# Mutating an antibody Fv against orotate phosphoribosyltransferase

The target is orotate phosphoribosyltransferase from a Flavobacteriaceae bacterium.

Target sequence: MRLESSIATLTKPVEEVFEKLTQASTYKLLMPKEASFHVKDDKHFSFKLAGMPVIPLKLELQKPNTQIVMTADGGSVPFELHANLEAIDGETKIQLVFEGNINPMMQMMVKKPLIQFLEVLITNSGKL

Starting Fv, numbered sequentially along each chain: VH: QVQLQQSGADLVRPGASVKLSCTASGFSITKFAIHWVKQRPEQGLEWIGRIDAKKGDAKYAPKFQDKATLTADTSSNTAYLQLSSLTSEDTAVYYCGRGRHFDSWGQGTTLTVSS VL: DIVMTQSQKLMSTSVGDRVSITCKASQIVGIELAWYQQKPGQSPKPLIYLAARRHTGVPDRFTGSGSGTDFTLTINNVQSDDLADYFCLQSLKRPFTFGAGTKLELK

Predicted structure:
């Protein structure tokens, strides 16, 4: 299962946006207002949406100025969250991508809420 | 604290040229592109183009490609809109704005083209 | 060019009401959609960018929603100070294009 957010254009250079996104604490800015958020260390954080289990994430891979890969740090379903960056005219295009192995029955139930979650994250990227 | 201060109102004759200015304070025009917009009461808002002062690069809406010239002077932190071969259709309020989201607007410059 | 259509040119409302102003793009613009307020004789004031994100100092009663082609600016608990023109901007593809505006008035 692969889901993509909308693309947002941020009014900051890609180097600045990338540097912020390499810090686990930065992802608090992206979360929905209702979410709990906890940083374990520089590369580990977790969040919790109401009625859902805690979701731990690890900052696994950082391609300078182009990509940050976050992986599920446990839990029942392996998945990745990618922050893809591109420089354009001194600004930054950013898109979030979810990739995970989700059985067909569960895909029907989670696709719409998960797309909505990605849209909240990408809209909040304007805080960067 | 972020401000865009535009040049004052101007009254010009058809066929002339005019150069409007937009001076930024609170930020550098090398960090944010300056965009220009034309507003007429019955035609609404039209995007003219933008100047990237860092690259020295301008982009224009096709409608304004032969009408407008966008320039910038980084030493004075000022962007310019030059309009050539003026006609009554160029009578409008002209705004400058910061970045693609226009998170700050100048106060506007009223241009009147009259014979 | 991407055409931005605000189907309602004029809306009448009362203080305390909830008002929804719509903007439709002729092509997908994702979330590169902004909203502005303009009062007579003044420059536009930024309200919303990235479809749903409020600019600093904008009251919570202004909310933006939508993505793709269909967008809404909602004003909850309308105040007399909200009398203005409201218009959208797409900034995904050049030339950037504005909606024609929706005038909000009190009845």
């Amino acid at each position: 299962m692969r889901l993509e957010s909308s693309i947002a254009t941020l009014t900051k250079p890609v180097e600045e946006v990338f540097e912020k996104l390499t810090q686990a604490s930065t992802y608090k800015l992206l979360m929905p207002k209702e979410a709990s958020f906890h940083v374990k260390d520089d590369k580990h954080f977790s969040f919790k949406l109401a009625g859902m289990p805690v979701i731990p994430l690890k900052l696994e891979l950082q391609k300078p100025n182009t990509q940050i890969v976050m992986t599920a740090d446990g839990g029942s379903v392996p998945f990745e969250l990618h922050a893809n960056l591109e420089a354009i005219d001194g600004e930054t295009k950013i898109q979030l991508v979810f990739e995970g192995n989700i059985n067909p029955m569960m895909q029907m139930m989670v696709k719409k809420p998960l797309i909505q979650f990605l849209e909240v994250l990408i809209t909040n990227s304007g805080k960067l | 604290q972020v401000q865009l201060q535009q040049s004052g109102a101007d009254l010009v004759r058809p066929g002339a040229s005019v150069k409007l200015s937009c001076t930024a304070s609170g930020f550098s025009i090398t960090k944010f592109a300056i965009h220009w917009v034309k507003q007429r009461p019955e035609q609404g808002l039209e995007w003219i183009g933008r100047i990237d002062a860092k690259k020295g690069d301008a982009k224009y809406a096709p409608k304004f490609q032969d009408k407008a010239t966008l320039t910038a002077d980084t030493s004075s932190n000022t962007a310019y809109l030059q309009l050539s071969s003026l006609t009554s259709e160029d009578t409008a309020v002209y705004y400058c704005g910061r970045g693609r989201h226009f998170d700050s607007w100048g106060q506007g410059t009223t241009l009147t083209v009259s014979s | 060019d991407i055409v931005m259509t605000q189907s309602q040119k004029l809306m009448s409302t009362s203080v305390g009401d909830r008002v929804s102003i719509t903007c439709k793009a002729s092509q997908i613009v994702g979330i590169e959609l902004a909203w502005y307020q303009q009062k007579p004789g003044q420059s536009p004031k930024p309200l919303i960018y990235l479809a749903a994100r409020r600019h600093t100092g904008v009251p919570d009663r202004f909310t933006g929603s939508g993505s793709g082609t269909d967008f809404t600016l909602t004003i909850n608990n309308v105040q007399s100070d909200d009398l203005a023109d409201y218009f959208c901007l797409q900034s995904l593809k050049r030339p950037f294009t504005f909606g024609a505006g929706t005038k909000l008035e009190l009845k």

All structures and binding effects described here are computed, not measured.

## Round 1: heavy-chain R100K

Heavy-chain Arg100, in CDR-H3, rests against target Thr9 and forms a salt bridge with Glu91. In this binder, R100K is predicted to reduce binding sharply. The variant cannot be placed reliably on the target. Lysine keeps the charge, so arginine's flat, forked, hydrogen-bonding tip may be what is missed.

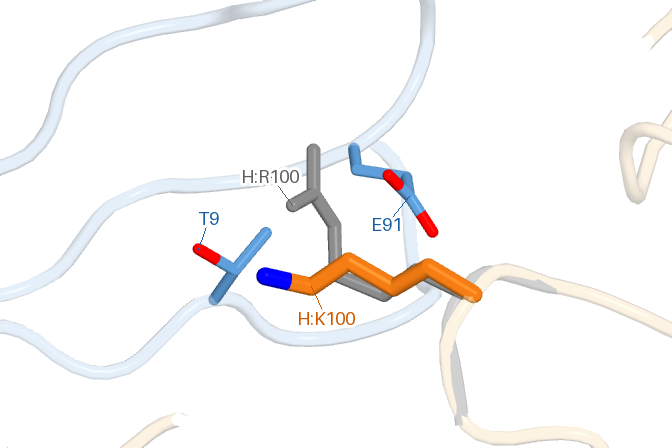
Heavy-chain R100K overlaid on the earlier pose, with the old side chain gray, the new one orange, and target Thr9 and Glu91 blue. Here and below, any dashes link polar atoms that lie close in one sampled model; only those that persist from model to model count as bonds in the text.

## Round 2: light-chain I31M

Light-chain Ile31, in CDR-L1, sits against target Ser6 and Ile122. The I31M variant is expected to bind far less avidly than the working design. No dependable pose emerges. Flexible methionine may fit this spot less snugly than compact, branched isoleucine.

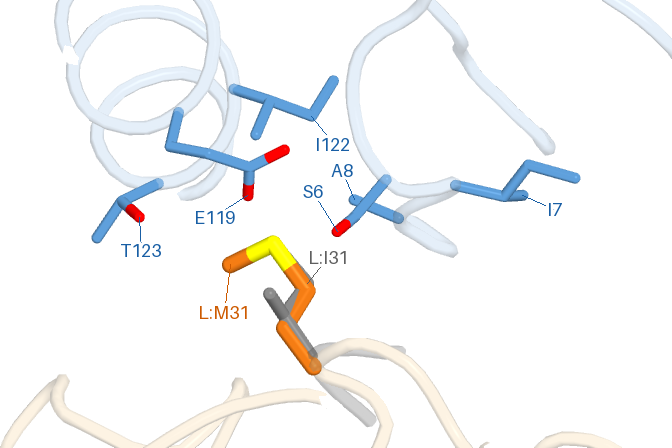
Light-chain I31M near target Ser6, Ile122 and Thr123.

## Round 3: heavy-chain D52L and light-chain L50I

Heavy-chain Asp52 (CDR-H2) grazes target Asp89, while light-chain Leu50 (CDR-L2) contacts target Ala8. If D52L and L50I are made, predicted binding is comparable. The new leucine lies against Asp89, and the isoleucine meets target Thr123. The mutations could be individually neutral or could offset each other, and neither is kept.

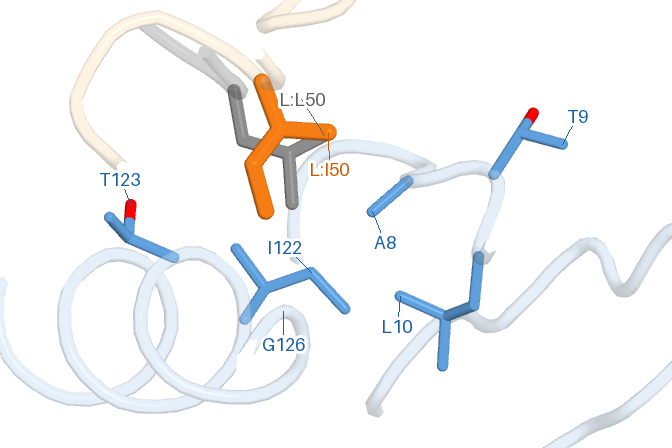
Light-chain L50I near target Ala8 and Thr123.

## Round 4: light-chain Y49F

Light-chain Tyr49, a framework residue, only brushes target Gly126. In this binder, Y49F leaves computed binding essentially unchanged. Phenylalanine settles against Gly126, suggesting that the hydroxyl adds little at this stage. Tyrosine stays.

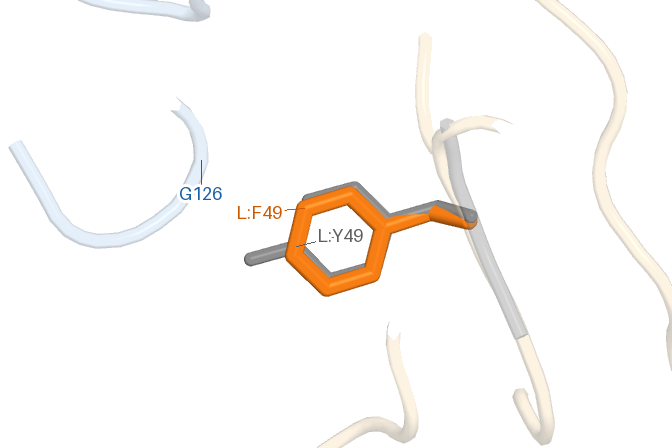
Light-chain Y49F beside target Gly126.

## Round 5: light-chain R53K

Light-chain Arg53, in CDR-L2, leans on target Lys127 although both are positive. The R53K variant is predicted to bind less avidly than the working design. Its placement is uncertain, but lysine may retain the repulsion while giving up arginine's broader contact.

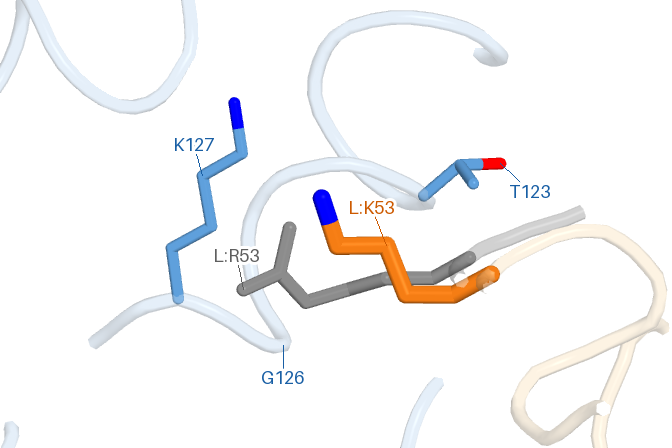
Light-chain R53K with target Thr123, Gly126 and Lys127.

## Round 6: light-chain E32L

Light-chain Glu32, in CDR-L1, hydrogen-bonds to both the backbone and side chain of target Thr9. If E32L is made, binding is expected to be much poorer. No convincing complex results, probably because leucine cannot hydrogen-bond to this target strand.

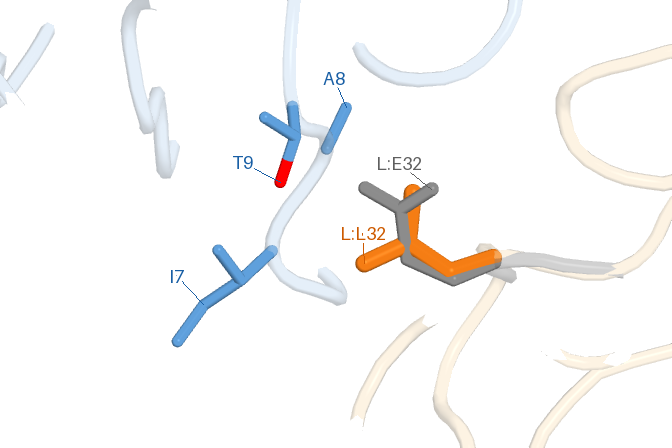
Light-chain E32L overlaid on the earlier pose, beside target Ile7, Ala8 and Thr9.

## Round 7: light-chain L50D

Light-chain Leu50 makes a nonpolar contact with target Ala8. In this binder, L50D greatly reduces modelled binding. The pose is unresolved, but pressing a charge against a methyl group plausibly costs hydration for little return.

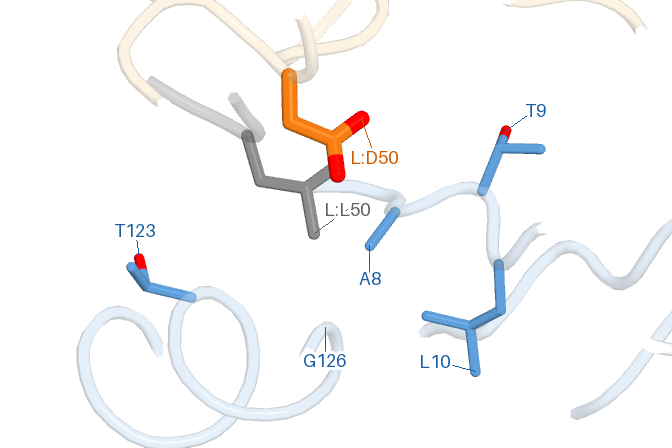
Light-chain L50D near target Ala8, Leu10 and Thr123.

## Round 8: light-chain L50M

L50M replaces the same light-chain leucine, next to target Ala8, with a longer, unbranched side chain. The variant is predicted to bind far less avidly than the working design. Again there is no trustworthy pose. Since isoleucine is tolerated in round 3, albeit with a second mutation, shape seems to matter alongside hydrophobicity.

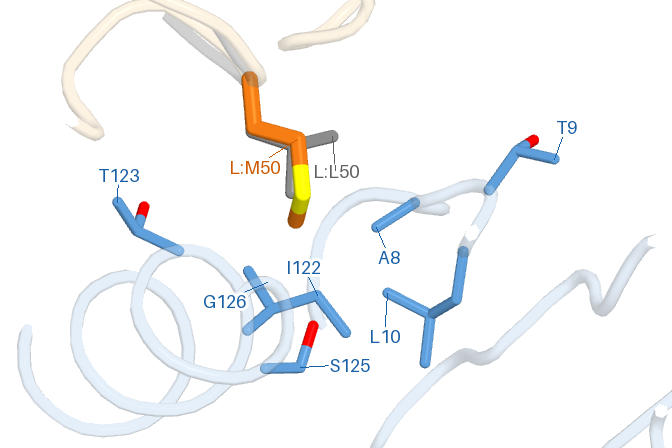
Light-chain L50M near target Ala8, Ile122 and Gly126.

## Round 9: heavy-chain F32R

Heavy-chain Phe32, in CDR-H1, rests on target Thr11. If F32R is made, predicted binding is much better. Arginine keeps that contact and adds a salt bridge to target Glu91, the likely source of the gain. At target Asp89, heavy-chain Ala33 comes into contact while light-chain Arg94 loses its salt bridge. F32R enters the working design.

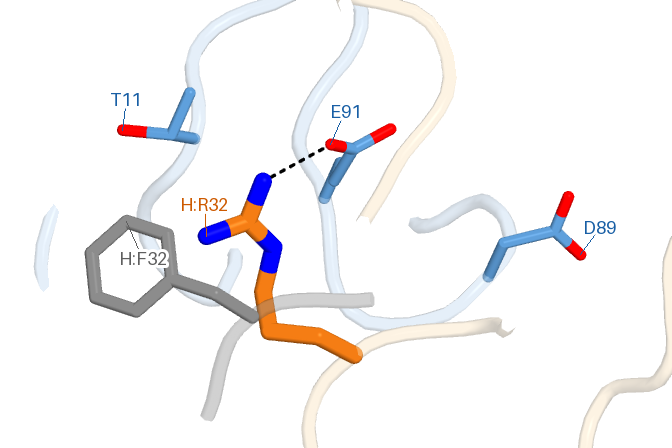
Heavy-chain F32R with target Thr11, Asp89 and Glu91.

## Round 10: light-chain G30A and I31E

In CDR-L1, light-chain Gly30 skims target Ser6, and light-chain Ile31 contacts target Ile122. Together, G30A and I31E are predicted to reduce binding severely. No reliable pose is found. A charge facing nonpolar Ile122 is a plausible cause, but losing glycine's flexibility could also contribute.

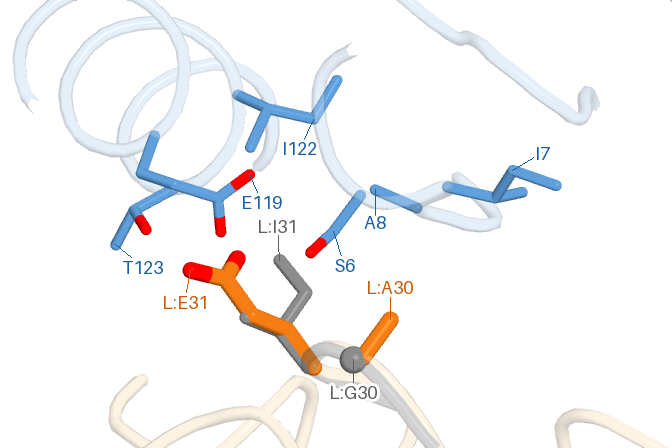
Light-chain G30A and I31E overlaid on the earlier pose, near target Ser6 and Ile122.

## Round 11: heavy-chain G99K

Heavy-chain Gly99, in CDR-H3, hardly reaches target Glu91. The G99K variant is expected to bind much less avidly than the working design. Lysine meets target Thr11, while heavy-chain Arg32 loses both Thr11 and Glu91, apparently crowded out. Heavy-chain Ala33 leaves target Asp89, and light-chain Arg94 regaining its bridge there does not compensate.

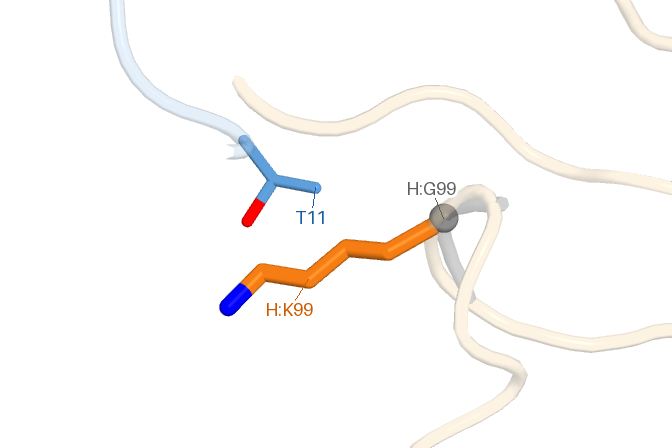
Heavy-chain G99K beside target Thr11, with the earlier binder overlaid on the new pose.

## Round 12: heavy-chain G99L

G99L gives the same heavy-chain position, near target Glu91, an uncharged side chain. If it is made, computed binding is poorer. Leucine touches target Thr11 and Glu91, but heavy-chain Arg32 and Ala33 lose the same contacts as with lysine. Bulk itself therefore seems to be a problem, and glycine stays.

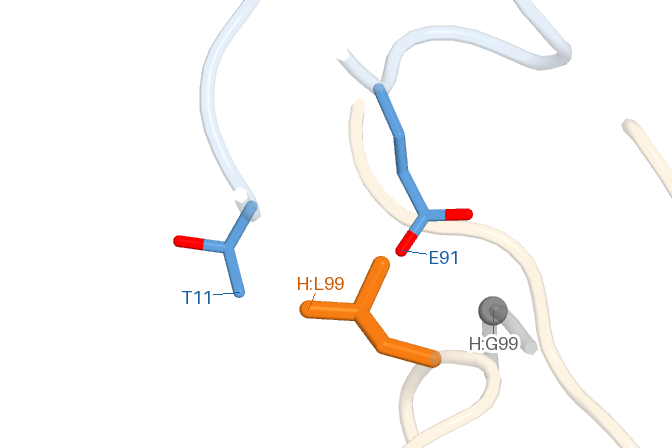
Heavy-chain G99L with target Thr11 and Glu91.

## Round 13: heavy-chain R32Y

Heavy-chain Arg32 contacts target Thr11 and pairs with Glu91. In this binder, R32Y is predicted to reduce binding. Tyrosine keeps Thr11 but loses the salt bridge. New hydrogen bonds to the target backbone from heavy-chain His101 and light-chain Tyr49 do not make up the difference, supporting a role for arginine's charge.

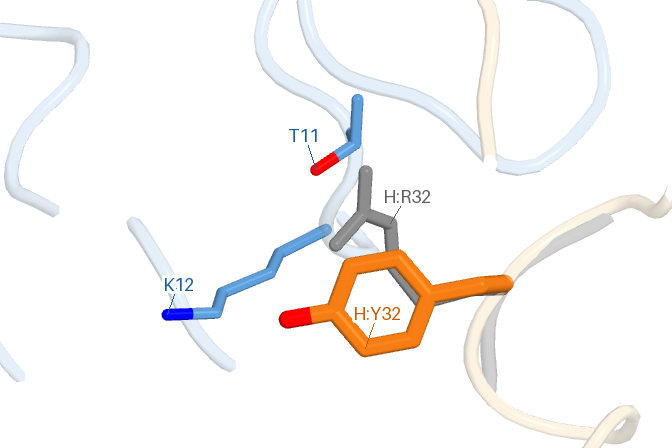
Heavy-chain R32Y near target Thr11 and Lys12, with the earlier binder overlaid on the new pose.

## Round 14: heavy-chain D52N

Heavy-chain Asp52 now lies close to target Asp89, another acid. The D52N variant is predicted to bind more avidly than the working design. Asparagine hydrogen-bonds to Asp89, probably turning repulsion into attraction at nearly the same size. The leucine of round 3 also removes the charge but offers no such bond. D52N is carried forward.

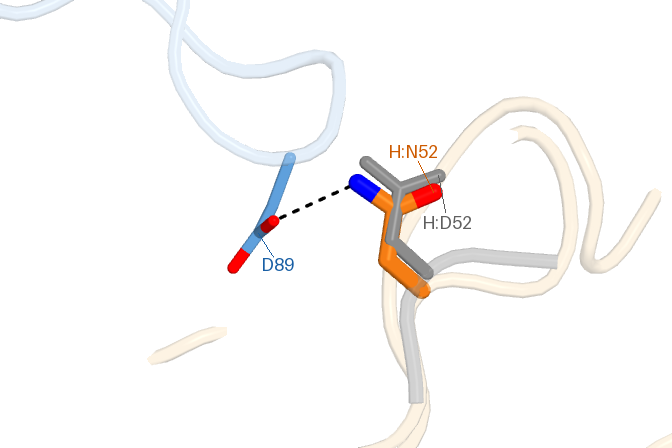
Heavy-chain D52N beside target Asp89.

## Round 15: heavy-chain R100E and light-chain R53N

In the working design, heavy-chain Arg100 hydrogen-bonds to target Thr9 but sits near the target's positive Lys93. Light-chain Arg53 touches target Gly126 and Lys127. If R100E and R53N are made, binding is expected to be better.

Heavy-chain Glu100 keeps the Thr9 bond, forms a salt bridge with Lys93 and hydrogen-bonds through its backbone to target Glu91, despite their like charges. Light-chain Asn53 bonds to the backbone of target Thr123. Heavy-chain His101 and light-chain Tyr49 gain bonds to the target backbone at Thr9 and Gly126, respectively. Removing positive charge near both target lysines may help, but neither mutation can be credited alone. Both are kept.

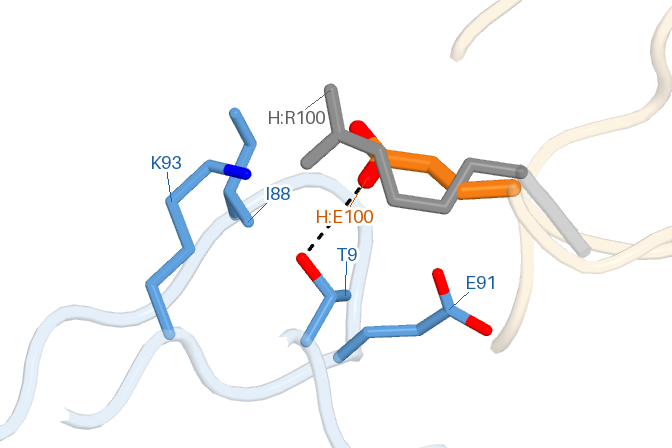
Heavy-chain R100E with target Thr9, Glu91 and Lys93.

## Round 16: heavy-chain R50F and light-chain A52G

Heavy-chain Arg50 (CDR-H2) forms a salt bridge with target Asp89, while light-chain Ala52 (CDR-L2) grazes target Thr123. In this binder, R50F with A52G strongly reduces predicted binding. Phenylalanine touches Asp89 without pairing with its charge, and glycine remains peripheral. The lost bridge is the likelier cause, though the two effects are not separated.

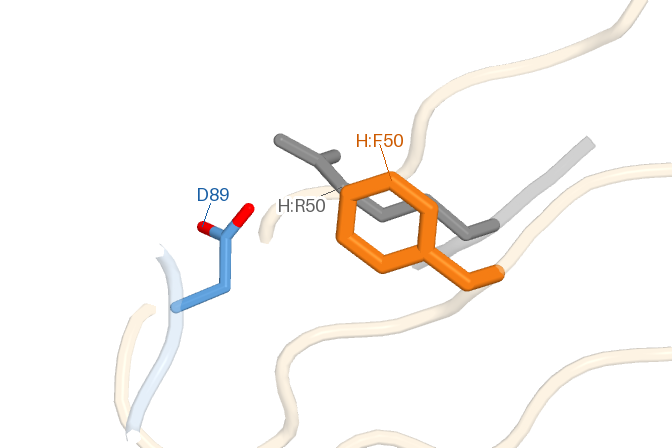
Heavy-chain R50F beside target Asp89.

## Round 17: heavy-chain R50Y

R50Y changes only heavy-chain Arg50, the partner of target Asp89. The variant is expected to bind far less avidly than the working design. Tyrosine hydrogen-bonds to Asp89, but the salt bridge disappears, as does one that light-chain Arg94 has by now re-formed. Heavy-chain Ala33 and Glu100 also lose contacts. A neutral donor appears to be no substitute for positive charge here.

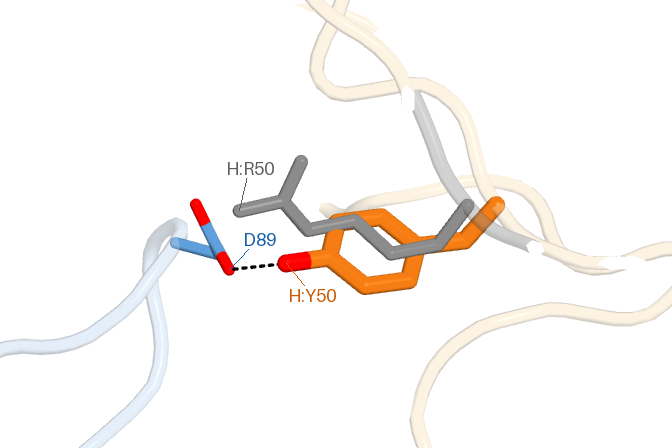
Heavy-chain R50Y beside target Asp89.

## The resulting design

The best design carries heavy-chain F32R, D52N and R100E with light-chain R53N. It has a confidently modelled interface and is predicted to bind far better than the starting Fv.

Final sequence: VH: QVQLQQSGADLVRPGASVKLSCTASGFSITKRAIHWVKQRPEQGLEWIGRINAKKGDAKYAPKFQDKATLTADTSSNTAYLQLSSLTSEDTAVYYCGRGEHFDSWGQGTTLTVSS VL: DIVMTQSQKLMSTSVGDRVSITCKASQIVGIELAWYQQKPGQSPKPLIYLAANRHTGVPDRFTGSGSGTDFTLTINNVQSDDLADYFCLQSLKRPFTFGAGTKLELK

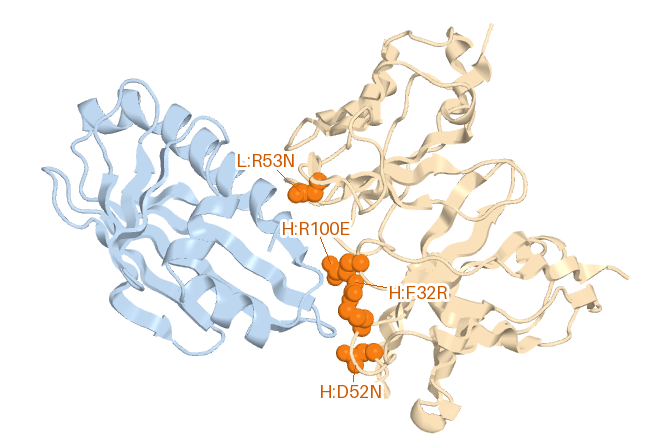
The final complex, with the target pale blue, the binder pale orange and the mutated side chains as orange spheres.

## What this target wants

On the heavy chain, the predictions favor matching local charges: Arg32 for target Glu91, and Arg50 with neutral, hydrogen-bonding Asn52 for target Asp89. Heavy-chain Glu100 suits target Lys93, although its predicted benefit is seen only together with light-chain Asn53.

On the light chain, they favor Glu32 for hydrogen bonds to target Thr9, and branched nonpolar side chains at positions 31 and 50 against target Ile122 and Ala8. Light-chain Tyr49 and Arg94, with heavy-chain His101, supply further polar contacts.

The predictions argue against bulk at heavy-chain position 99, aromatic rings at heavy-chain positions 32 and 50, and acids at the nonpolar light-chain contacts. Even seemingly conservative swaps, such as lysine for arginine or methionine for a branched residue, are predicted to weaken binding where tried.